# Designing a nanobody against a Mut7-C domain protein

The target is the Ubiquitin Mut7-C domain-containing protein from Eubacteriales.

Target sequence, possibly a single domain: MKCCSVRFYAELNDFFPRERRQVAFNHFFSGQPTIKDLIESLGAPHTEVDLILINGESVEFSRRVQNGDRISVYPVFETINISSIIHVRPFGSGGP

Starting nanobody, numbered sequentially rather than by an antibody scheme: DVQLVESGGGLVQPGGSLRLSCAASGRTISTYATGWFRQAPGKAREFVVAISPSGRTIDAVSLEGRFTISRDNAKNTVYLQINSLRPEDTAVYYCASSAERYSGLKGLFSDDAYWGQGTLVTVSS

Folding the sequences together gives this model.
């Protein structure tokens, strides 16, 4: 039985019950899950995640979770619905 | 050329406050993710707080809300307000800006992010 500490930030807390919101909580697990699988098993879709810090370092979704890891998960920080549409879109030109 | 110049560091007493500035040139900082990191002697650099192009902010919760980021678009400058200073806040504070416009927070952790030279904050009696 392994344990890690997990904290979800900002709107990612909308996927969790109140007692897990805005706090670090312990998560017990077995095997060698990727951080992607662990996040989704806790209830947050990986598509809502922008940054994952493990022990203060940014990691990719494929990083496997180890016993004692301290995990911070941050949501998509800025939503750009296609940067060319929002910020370089010609005047008077838009989608249908 | 993109340049980030931090200022405002110095010696302060515990419980005091300090405001750091990060003046940017070579880009319009408001279209990039910008943030503050710090590095204490003998420790790894750690994330403190960031602000997005839209003005959203996210901070490291371990800092108990004592660190507030703000941005003045007219001056092309980002600020870090540090309150209730403690000796463990002693560090070199760095301003960073993402390489890509409208980048998420992850862009501040990329190897191509831009960094200032740092400004030293010392908290001692």
């Amino acid at each position: 039985m392994k344990c890690c500490s997990v904290r979800f930030y900002a709107e990612l807390n909308d996927f969790f019950p109140r007692e897990r919101r805005q706090v670090a909580f312990n998560h017990f697990f077995s095997g060698q899950p990727t951080i992607k699988d662990l996040i989704e098993s806790l209830g947050a879709p990986h598509t809502e995640v922008d940054l994952i810090l493990i022990n203060g370092e940014s990691v990719e979704f494929s990083r496997r979770v180890q016993n004692g890891d301290r995990i911070s998960v941050y949501p998509v920080f800025e939503t750009i619905n296609i940067s060319s549409i929002i910020h370089v879109r010609p005047f008077g030109s838009g989608g249908p | 050329d993109v340049q980030l110049v931090e200022s405002g560091g110095g010696l302060v007493q515990p419980g005091g406050s300090l405001r750091l500035s990060c003046a940017a040139s070579g880009r319009t900082i408001s279209t990039y993710a910008t943030g503050w990191f710090r590095q204490a002697p003998g420790k790894a650099r750690e994330f403190v707080v960031a602000i997005s192009p839209s003005g959203r902010t996210i901070d490291a919760v371990s800092l108990e809300g004592r660190f507030t980021i703000s941005r003045d678009n007219a001056k092309n400058t980002v600020y870090l307000q540090i309150n209730s200073l403690r000796p463990e806040d002693t560090a070199v504070y760095y301003c960073a800006s993402s390489a890509e416009r409208y980048s998420g927070l992850k862009g501040l952790f990329s190897d191509d992010a831009y960094w200032g030279q740092g400004t030293l904050v010392t908290v001692s009696s």

All structures and binding outcomes here are computed predictions, and none has been measured.

## Mutant 1

Q: Is the A50P, E100A mutant predicted to bind more strongly than the starting nanobody?

A: Yes, far more strongly, and it becomes the parent. In CDR2, P50 rests against target F77 as alanine does, while CDR3 position 100 has no lasting contact either way. Binder F47 gains target L53, and binder I58 gains target Y9 and A10. Proline may settle CDR2 against the target, but neither mutation is tested alone.

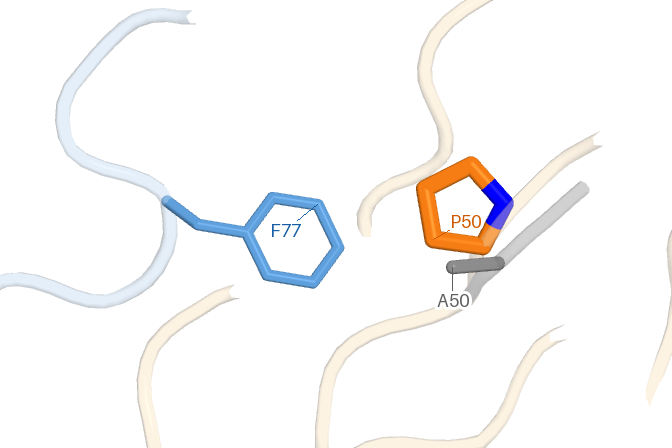
A50P beside target F77, with the old side chain gray, the new one orange and the target blue. In every panel, a dashed line is a polar contact in that particular model; the text goes by what most predictions agree on, which may be fewer bonds.

## Mutant 2

Q: True or false: P53V with S54D weakens predicted binding.

A: True, and the parent stays. In CDR2, V53 loses proline's packing on target E78, and D54 loses serine's hydrogen bonds to it. The bond from binder S52 goes too. An aspartate so near this glutamate may be repelled.

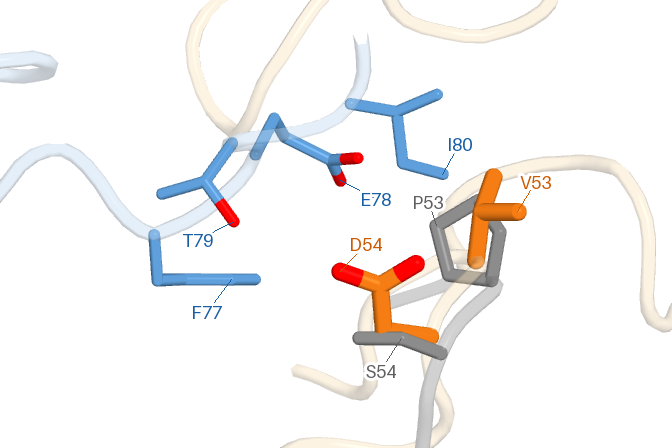
P53V and S54D near target F77, E78 and T79, with the parent overlaid on the new pose.

## Mutant 3

Q: Does D59A with F109A leave the target held more firmly than the parent does?

A: No, far less firmly in the prediction, so both are dropped. The mutant cannot be placed reliably on the target. In the parent, CDR3's F109 covers target L51, L53 and S58, whereas CDR2's D59 only grazes target Y9. Losing the ring over those two strand leucines is the likelier cause.

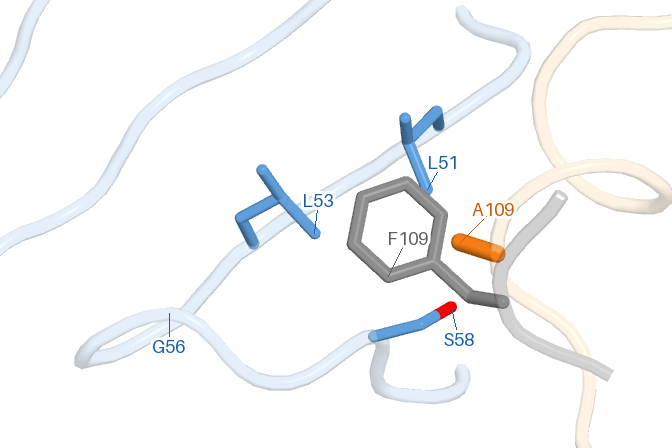
F109A with target L51, L53 and S58.

## Mutant 4

Q: Is the L105G, K106R mutant expected to be a stronger binder?

A: No, a weaker one, and the parent stands. In CDR3, G105 keeps the backbone hydrogen bond to target D50 but loses leucine's packing on target L51, Y74 and F77. R106 adds bonds to target D50 but lacks lysine's salt bridge to target E60. The added bonds apparently cannot cover these losses.

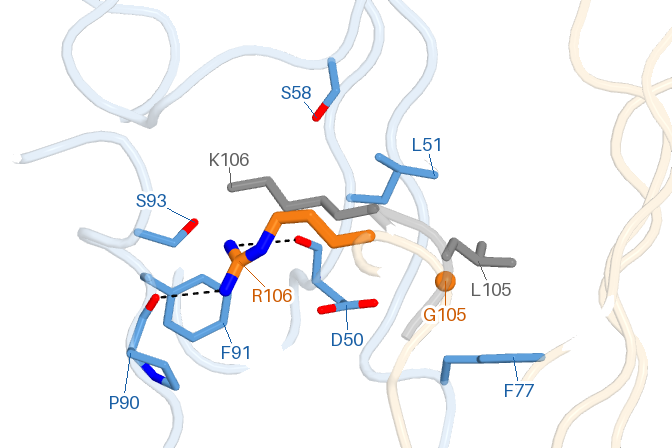
L105G and K106R near target D50, L51 and F77.

## Mutant 5

Q: True or false: P53T with D111S makes the nanobody a weaker binder.

A: False; predicted binding barely shifts, and the parent is kept. Where proline only packs on target E78, CDR2's T53 also hydrogen-bonds to it. Binder S52 and S54 each lose a bond to that glutamate, so the exchange may be even. CDR3 position 111 makes no stable contact in either form.

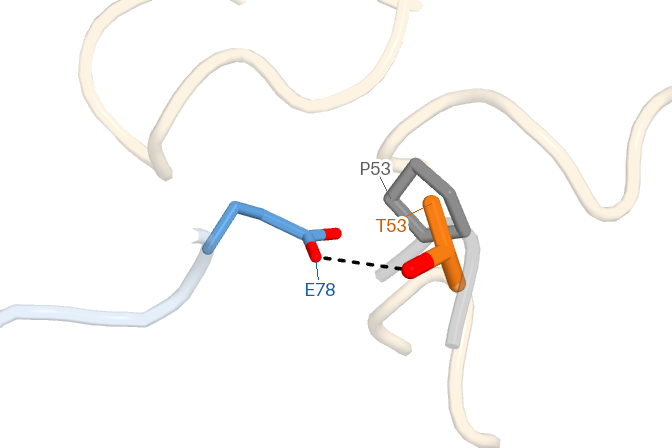
P53T beside target E78.

## Mutant 6

Q: Does S52K with R56G give a firmer modelled hold on the target?

A: No, a far looser one, and neither is kept. In CDR2, G56 loses arginine's salt bridge to target E11, its bond to the target V76 backbone and its packing on target F77. K52 takes over the salt bridge but loses serine's bond to target E78, and the binder shifts. Supplying the charge from elsewhere seems insufficient.

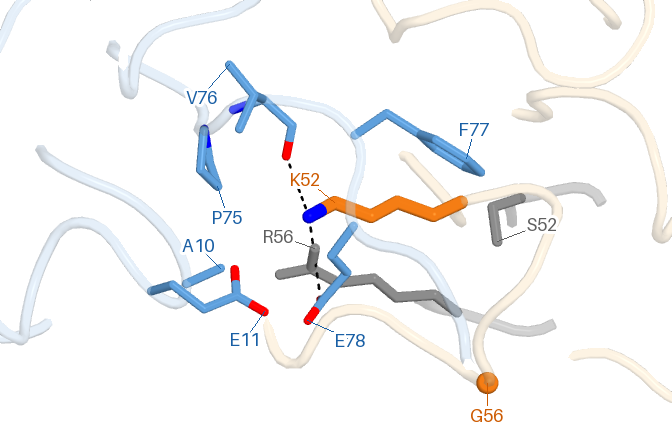
S52K and R56G with target E11, V76, F77 and E78.

## Mutant 7

Q: Is the I51M, F109T mutant a stronger binder?

A: No, it is predicted to be far weaker and is discarded. No dependable binding arrangement emerges. The parent's I51, in CDR2, only brushes target F77. Small, polar threonine probably cannot replace binder F109 over target L51 and L53, though I51M may contribute.

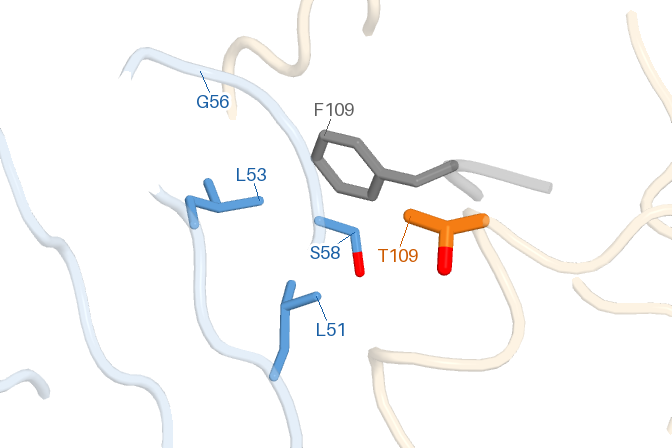
F109T with target L51, L53 and S58.

## Mutant 8

Q: True or false: I51N with L105N lowers the computed affinity.

A: True, by a large margin, so the parent remains. The mutant's position on the target is uncertain. Asparagine is close to leucine in size but polar, which probably suits binder position 105 poorly among target L51, Y74 and F77. Replacing binder I51, which hardly meets the target, could also disturb CDR2.

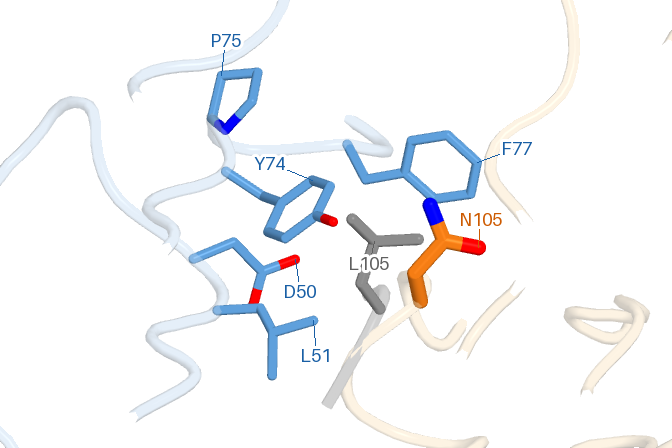
L105N overlaid on the parent's pose, near target D50, L51, Y74 and F77.

## Mutant 9

Q: Would D59G with Y102R hold the target more firmly than the parent?

A: No, less firmly by prediction, and both are dropped. In CDR3, R102 trades tyrosine's faint touch on target E78 for packing on the target's terminal P96. Binder position 59 still grazes target Y9, while framework V61 loses target R7. These small changes do not clearly explain the decline.

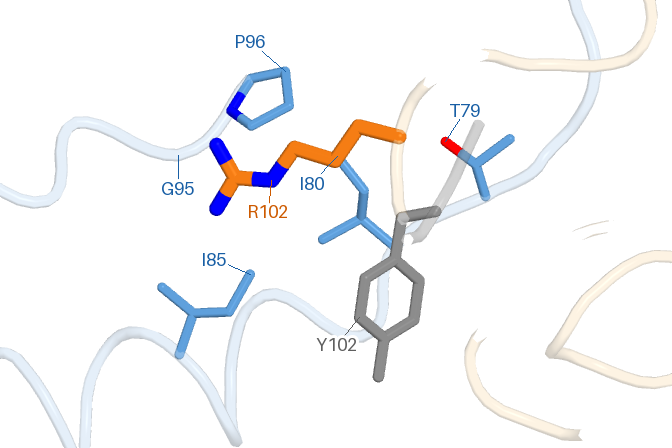
Y102R near target T79, I80 and P96, with the parent overlaid on the new pose.

## Mutant 10

Q: Is the A33T, P53T mutant predicted to be a stronger binder?

A: Yes, and it becomes the parent. Alanine at CDR1 position 33 has no lasting contact, but T33 packs against target F77 and hydrogen-bonds to target E78. T53 again bonds to that glutamate as binder S52 and S54 each lose a bond. Threonine's methyl and hydroxyl suit an adjacent ring and acid. Mutant 5 points to A33T as the main contributor, although D111S clouds that comparison.

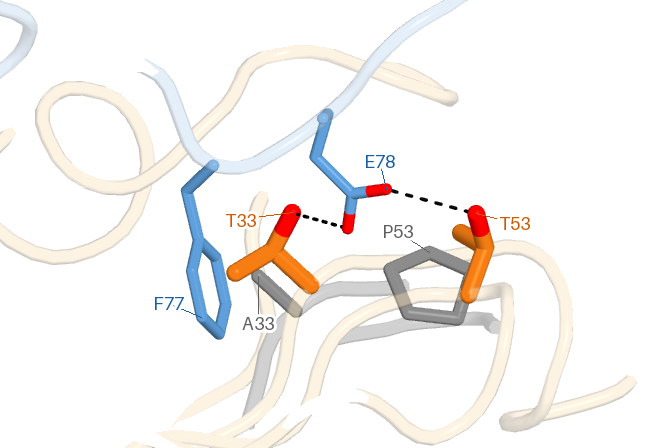
A33T and P53T with target F77 and E78.

## Mutant 11

Q: True or false: T34S with S98V weakens binding.

A: False, predicted binding strengthens, and this mutant is the new parent. Neither CDR1 position 34 nor CDR3 position 98 steadily touches the target, before or after, and binder Y102 and K106 lose some packing. The contacts do not explain the gain; an effect on how the loops are supported is possible.

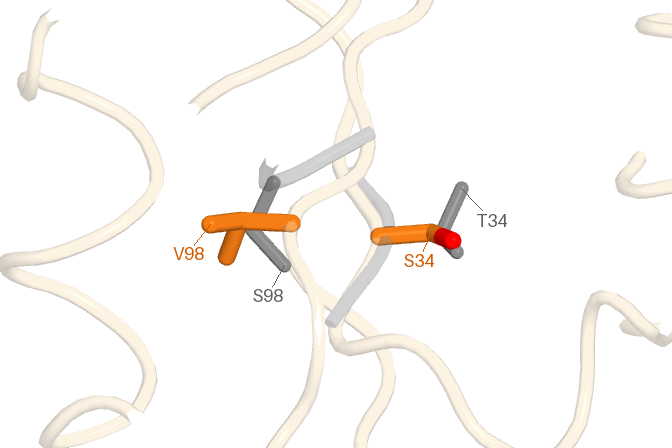
T34S and S98V, with no target residue close enough to draw.

## Mutant 12

Q: Does T53S with R56N tighten the modelled hold on the target?

A: No, it loosens it, and the parent stays. S53 keeps threonine's hydrogen bonds to target E78 but loses its packing. N56 merely skims target F77, without arginine's links to target E11 and V76. Asparagine is uncharged and probably too short to reach them.

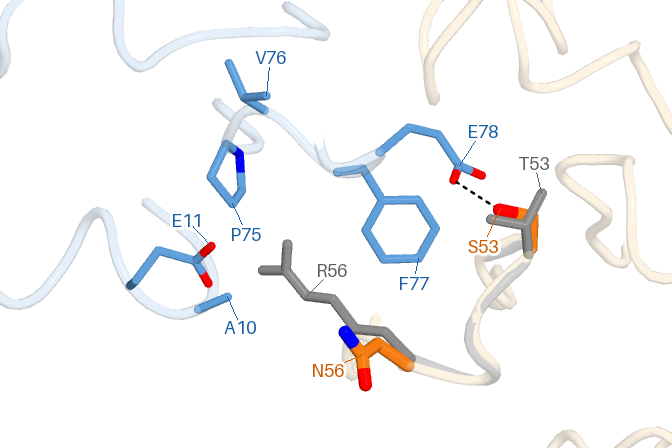
T53S and R56N with target E11, V76, F77 and E78.

## Mutant 13

Q: Is the R56I, F109V mutant expected to bind more strongly?

A: No, far more weakly, and it is set aside. Its placement is too uncertain to assign contacts. Isoleucine cannot form arginine's salt bridge to target E11, and valine likely covers less of target L51 and L53 than phenylalanine does. Either loss could matter.

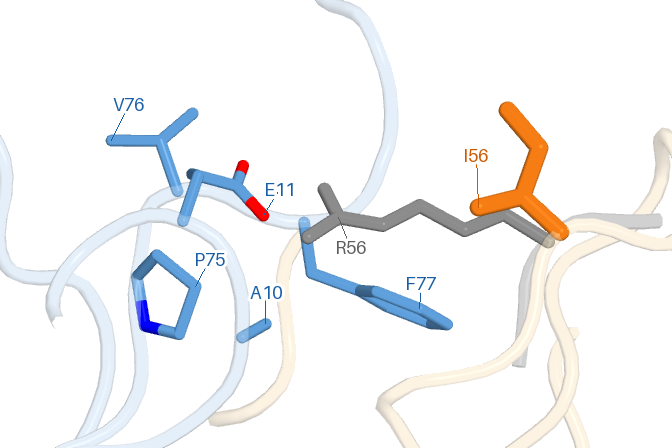
R56I near target E11, V76 and F77.

## Mutant 14

Q: True or false: I51V with I58P makes a weaker predicted binder.

A: True, far weaker, so neither carries forward. CDR2's I58 nestles among target Y9, A10, Y74, P75 and F77, whereas P58 only grazes the first three. V51 loses a marginal touch on target F77, and binder D59 gains a bond to target Q22. Lost hydrophobic packing, perhaps with backbone distortion from proline, is the likely cause.

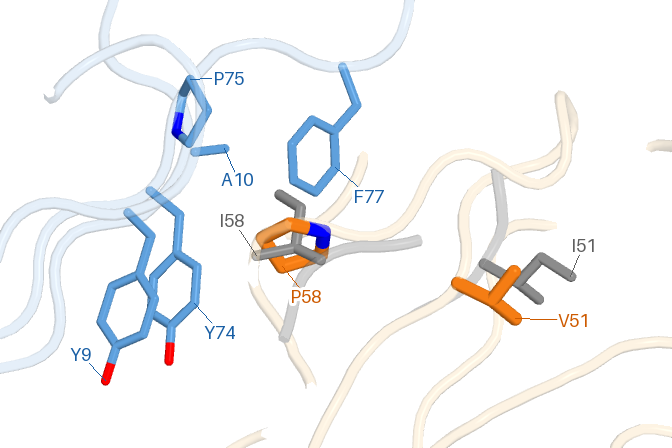
I51V and I58P with target Y9, A10, Y74, P75 and F77.

## Mutant 15

Q: Is the target bound more firmly after R56L and S103R?

A: No, far less firmly in the model, and the parent is retained. L56 loses arginine's links to target E11 and V76, and only brushes target F77 and E78. In CDR3, R103 swaps a glancing contact with target D50 for one with target I80. The binder shifts, plausibly because R56 no longer anchors it.

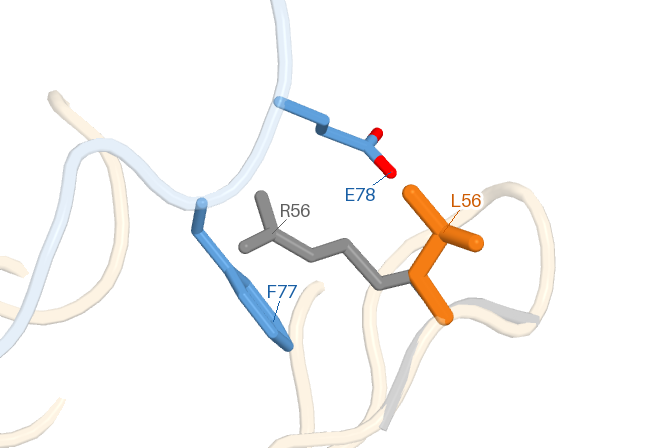
R56L near target F77 and E78, with the parent overlaid on the new pose.

## Mutant 16

Q: Is the I51R, D59L mutant a stronger binder?

A: No, it is computed to be far weaker and is dropped. No reliable complex emerges. Binder I51 and D59 only skim target F77 and Y9, respectively, so contacts do not account for this. This isoleucine usually faces a nanobody's core, where a charge could disrupt the fold.

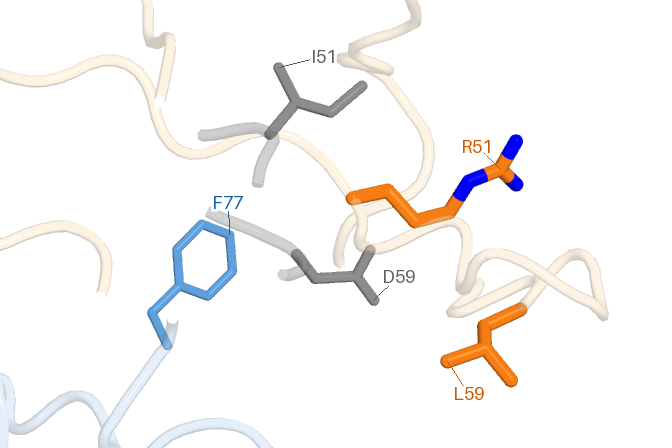
I51R and D59L overlaid on the parent's pose, with target F77.

## Mutant 17

Q: True or false: P50A with T53P reduces predicted binding.

A: True, greatly, and the parent stands. Both mutations restore starting residues. A50 still meets target F77, but P53 loses threonine's bonds to target E78. The binder shifts, its S52 and S54 replace its T33 in bonding to that glutamate, and its F47 and I58 lose contacts gained in mutant 1. This fits a positioning role for P50 without proving it.

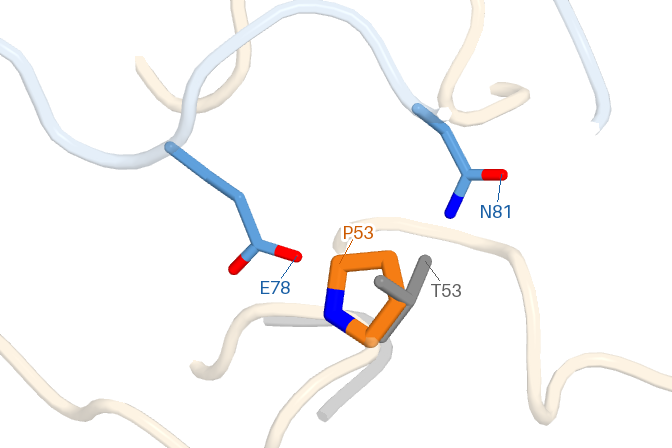
T53P near target E78 and N81, with the parent overlaid on the new pose.

## Mutant 18

Q: Does D59R with F109G leave the target more firmly bound?

A: No, the predicted hold is far weaker, and neither is adopted. G109 loses all of phenylalanine's packing on target L51, L53 and S58, while R59 loses only a faint touch on target Y9. The missing ring again seems the main cause.

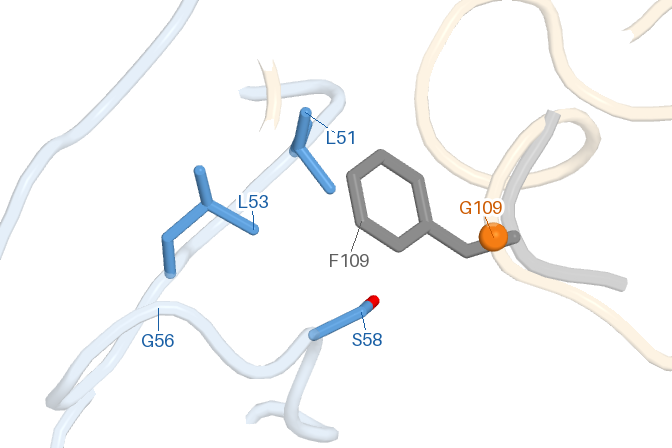
F109G with target L51, L53 and S58.

## What this target wants

The best design is mutant 11, carrying A33T, T34S, A50P, P53T, S98V and E100A. It is predicted to bind far better than the start, with moderate confidence in the modelled interface.

Final sequence: DVQLVESGGGLVQPGGSLRLSCAASGRTISTYTSGWFRQAPGKAREFVVPISTSGRTIDAVSLEGRFTISRDNAKNTVYLQINSLRPEDTAVYYCASVAARYSGLKGLFSDDAYWGQGTLVTVSS

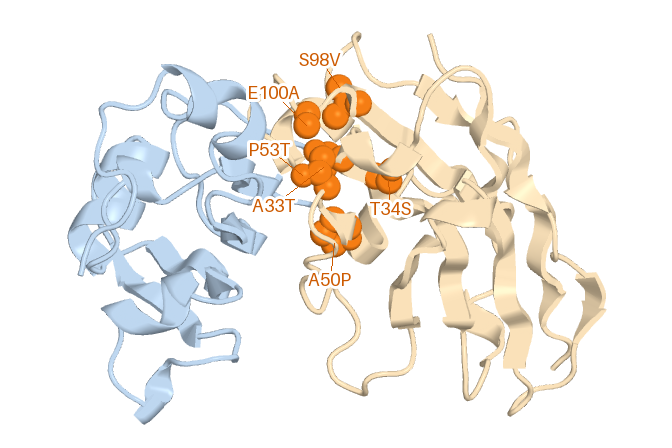
The final complex, with the target pale blue, the binder pale orange and side chains that differ from the start as orange spheres.

The predictions favor surrounding the target loop at F77 and E78. Binder T33, P50, S52, R56, I58 and L105 all meet the ring, while threonines at binder positions 33 and 53 hydrogen-bond to the acid. A long, positive arginine at binder position 56 links this loop to target E11.

On the target's strands, they favor large hydrophobic side chains: binder I58 against target Y9 and Y74, binder L105 against target L51 and Y74, and binder F109 over target L51 and L53, with framework F47 alongside. Binder K106 adds a salt bridge to target E60.

They disfavor replacing binder R56, shrinking the hydrophobic anchors or making them polar, and placing an acid beside target E78. Binder I51 also seems best preserved despite its slight contact. Because every mutant carries two mutations, these preferences for individual positions remain inferences.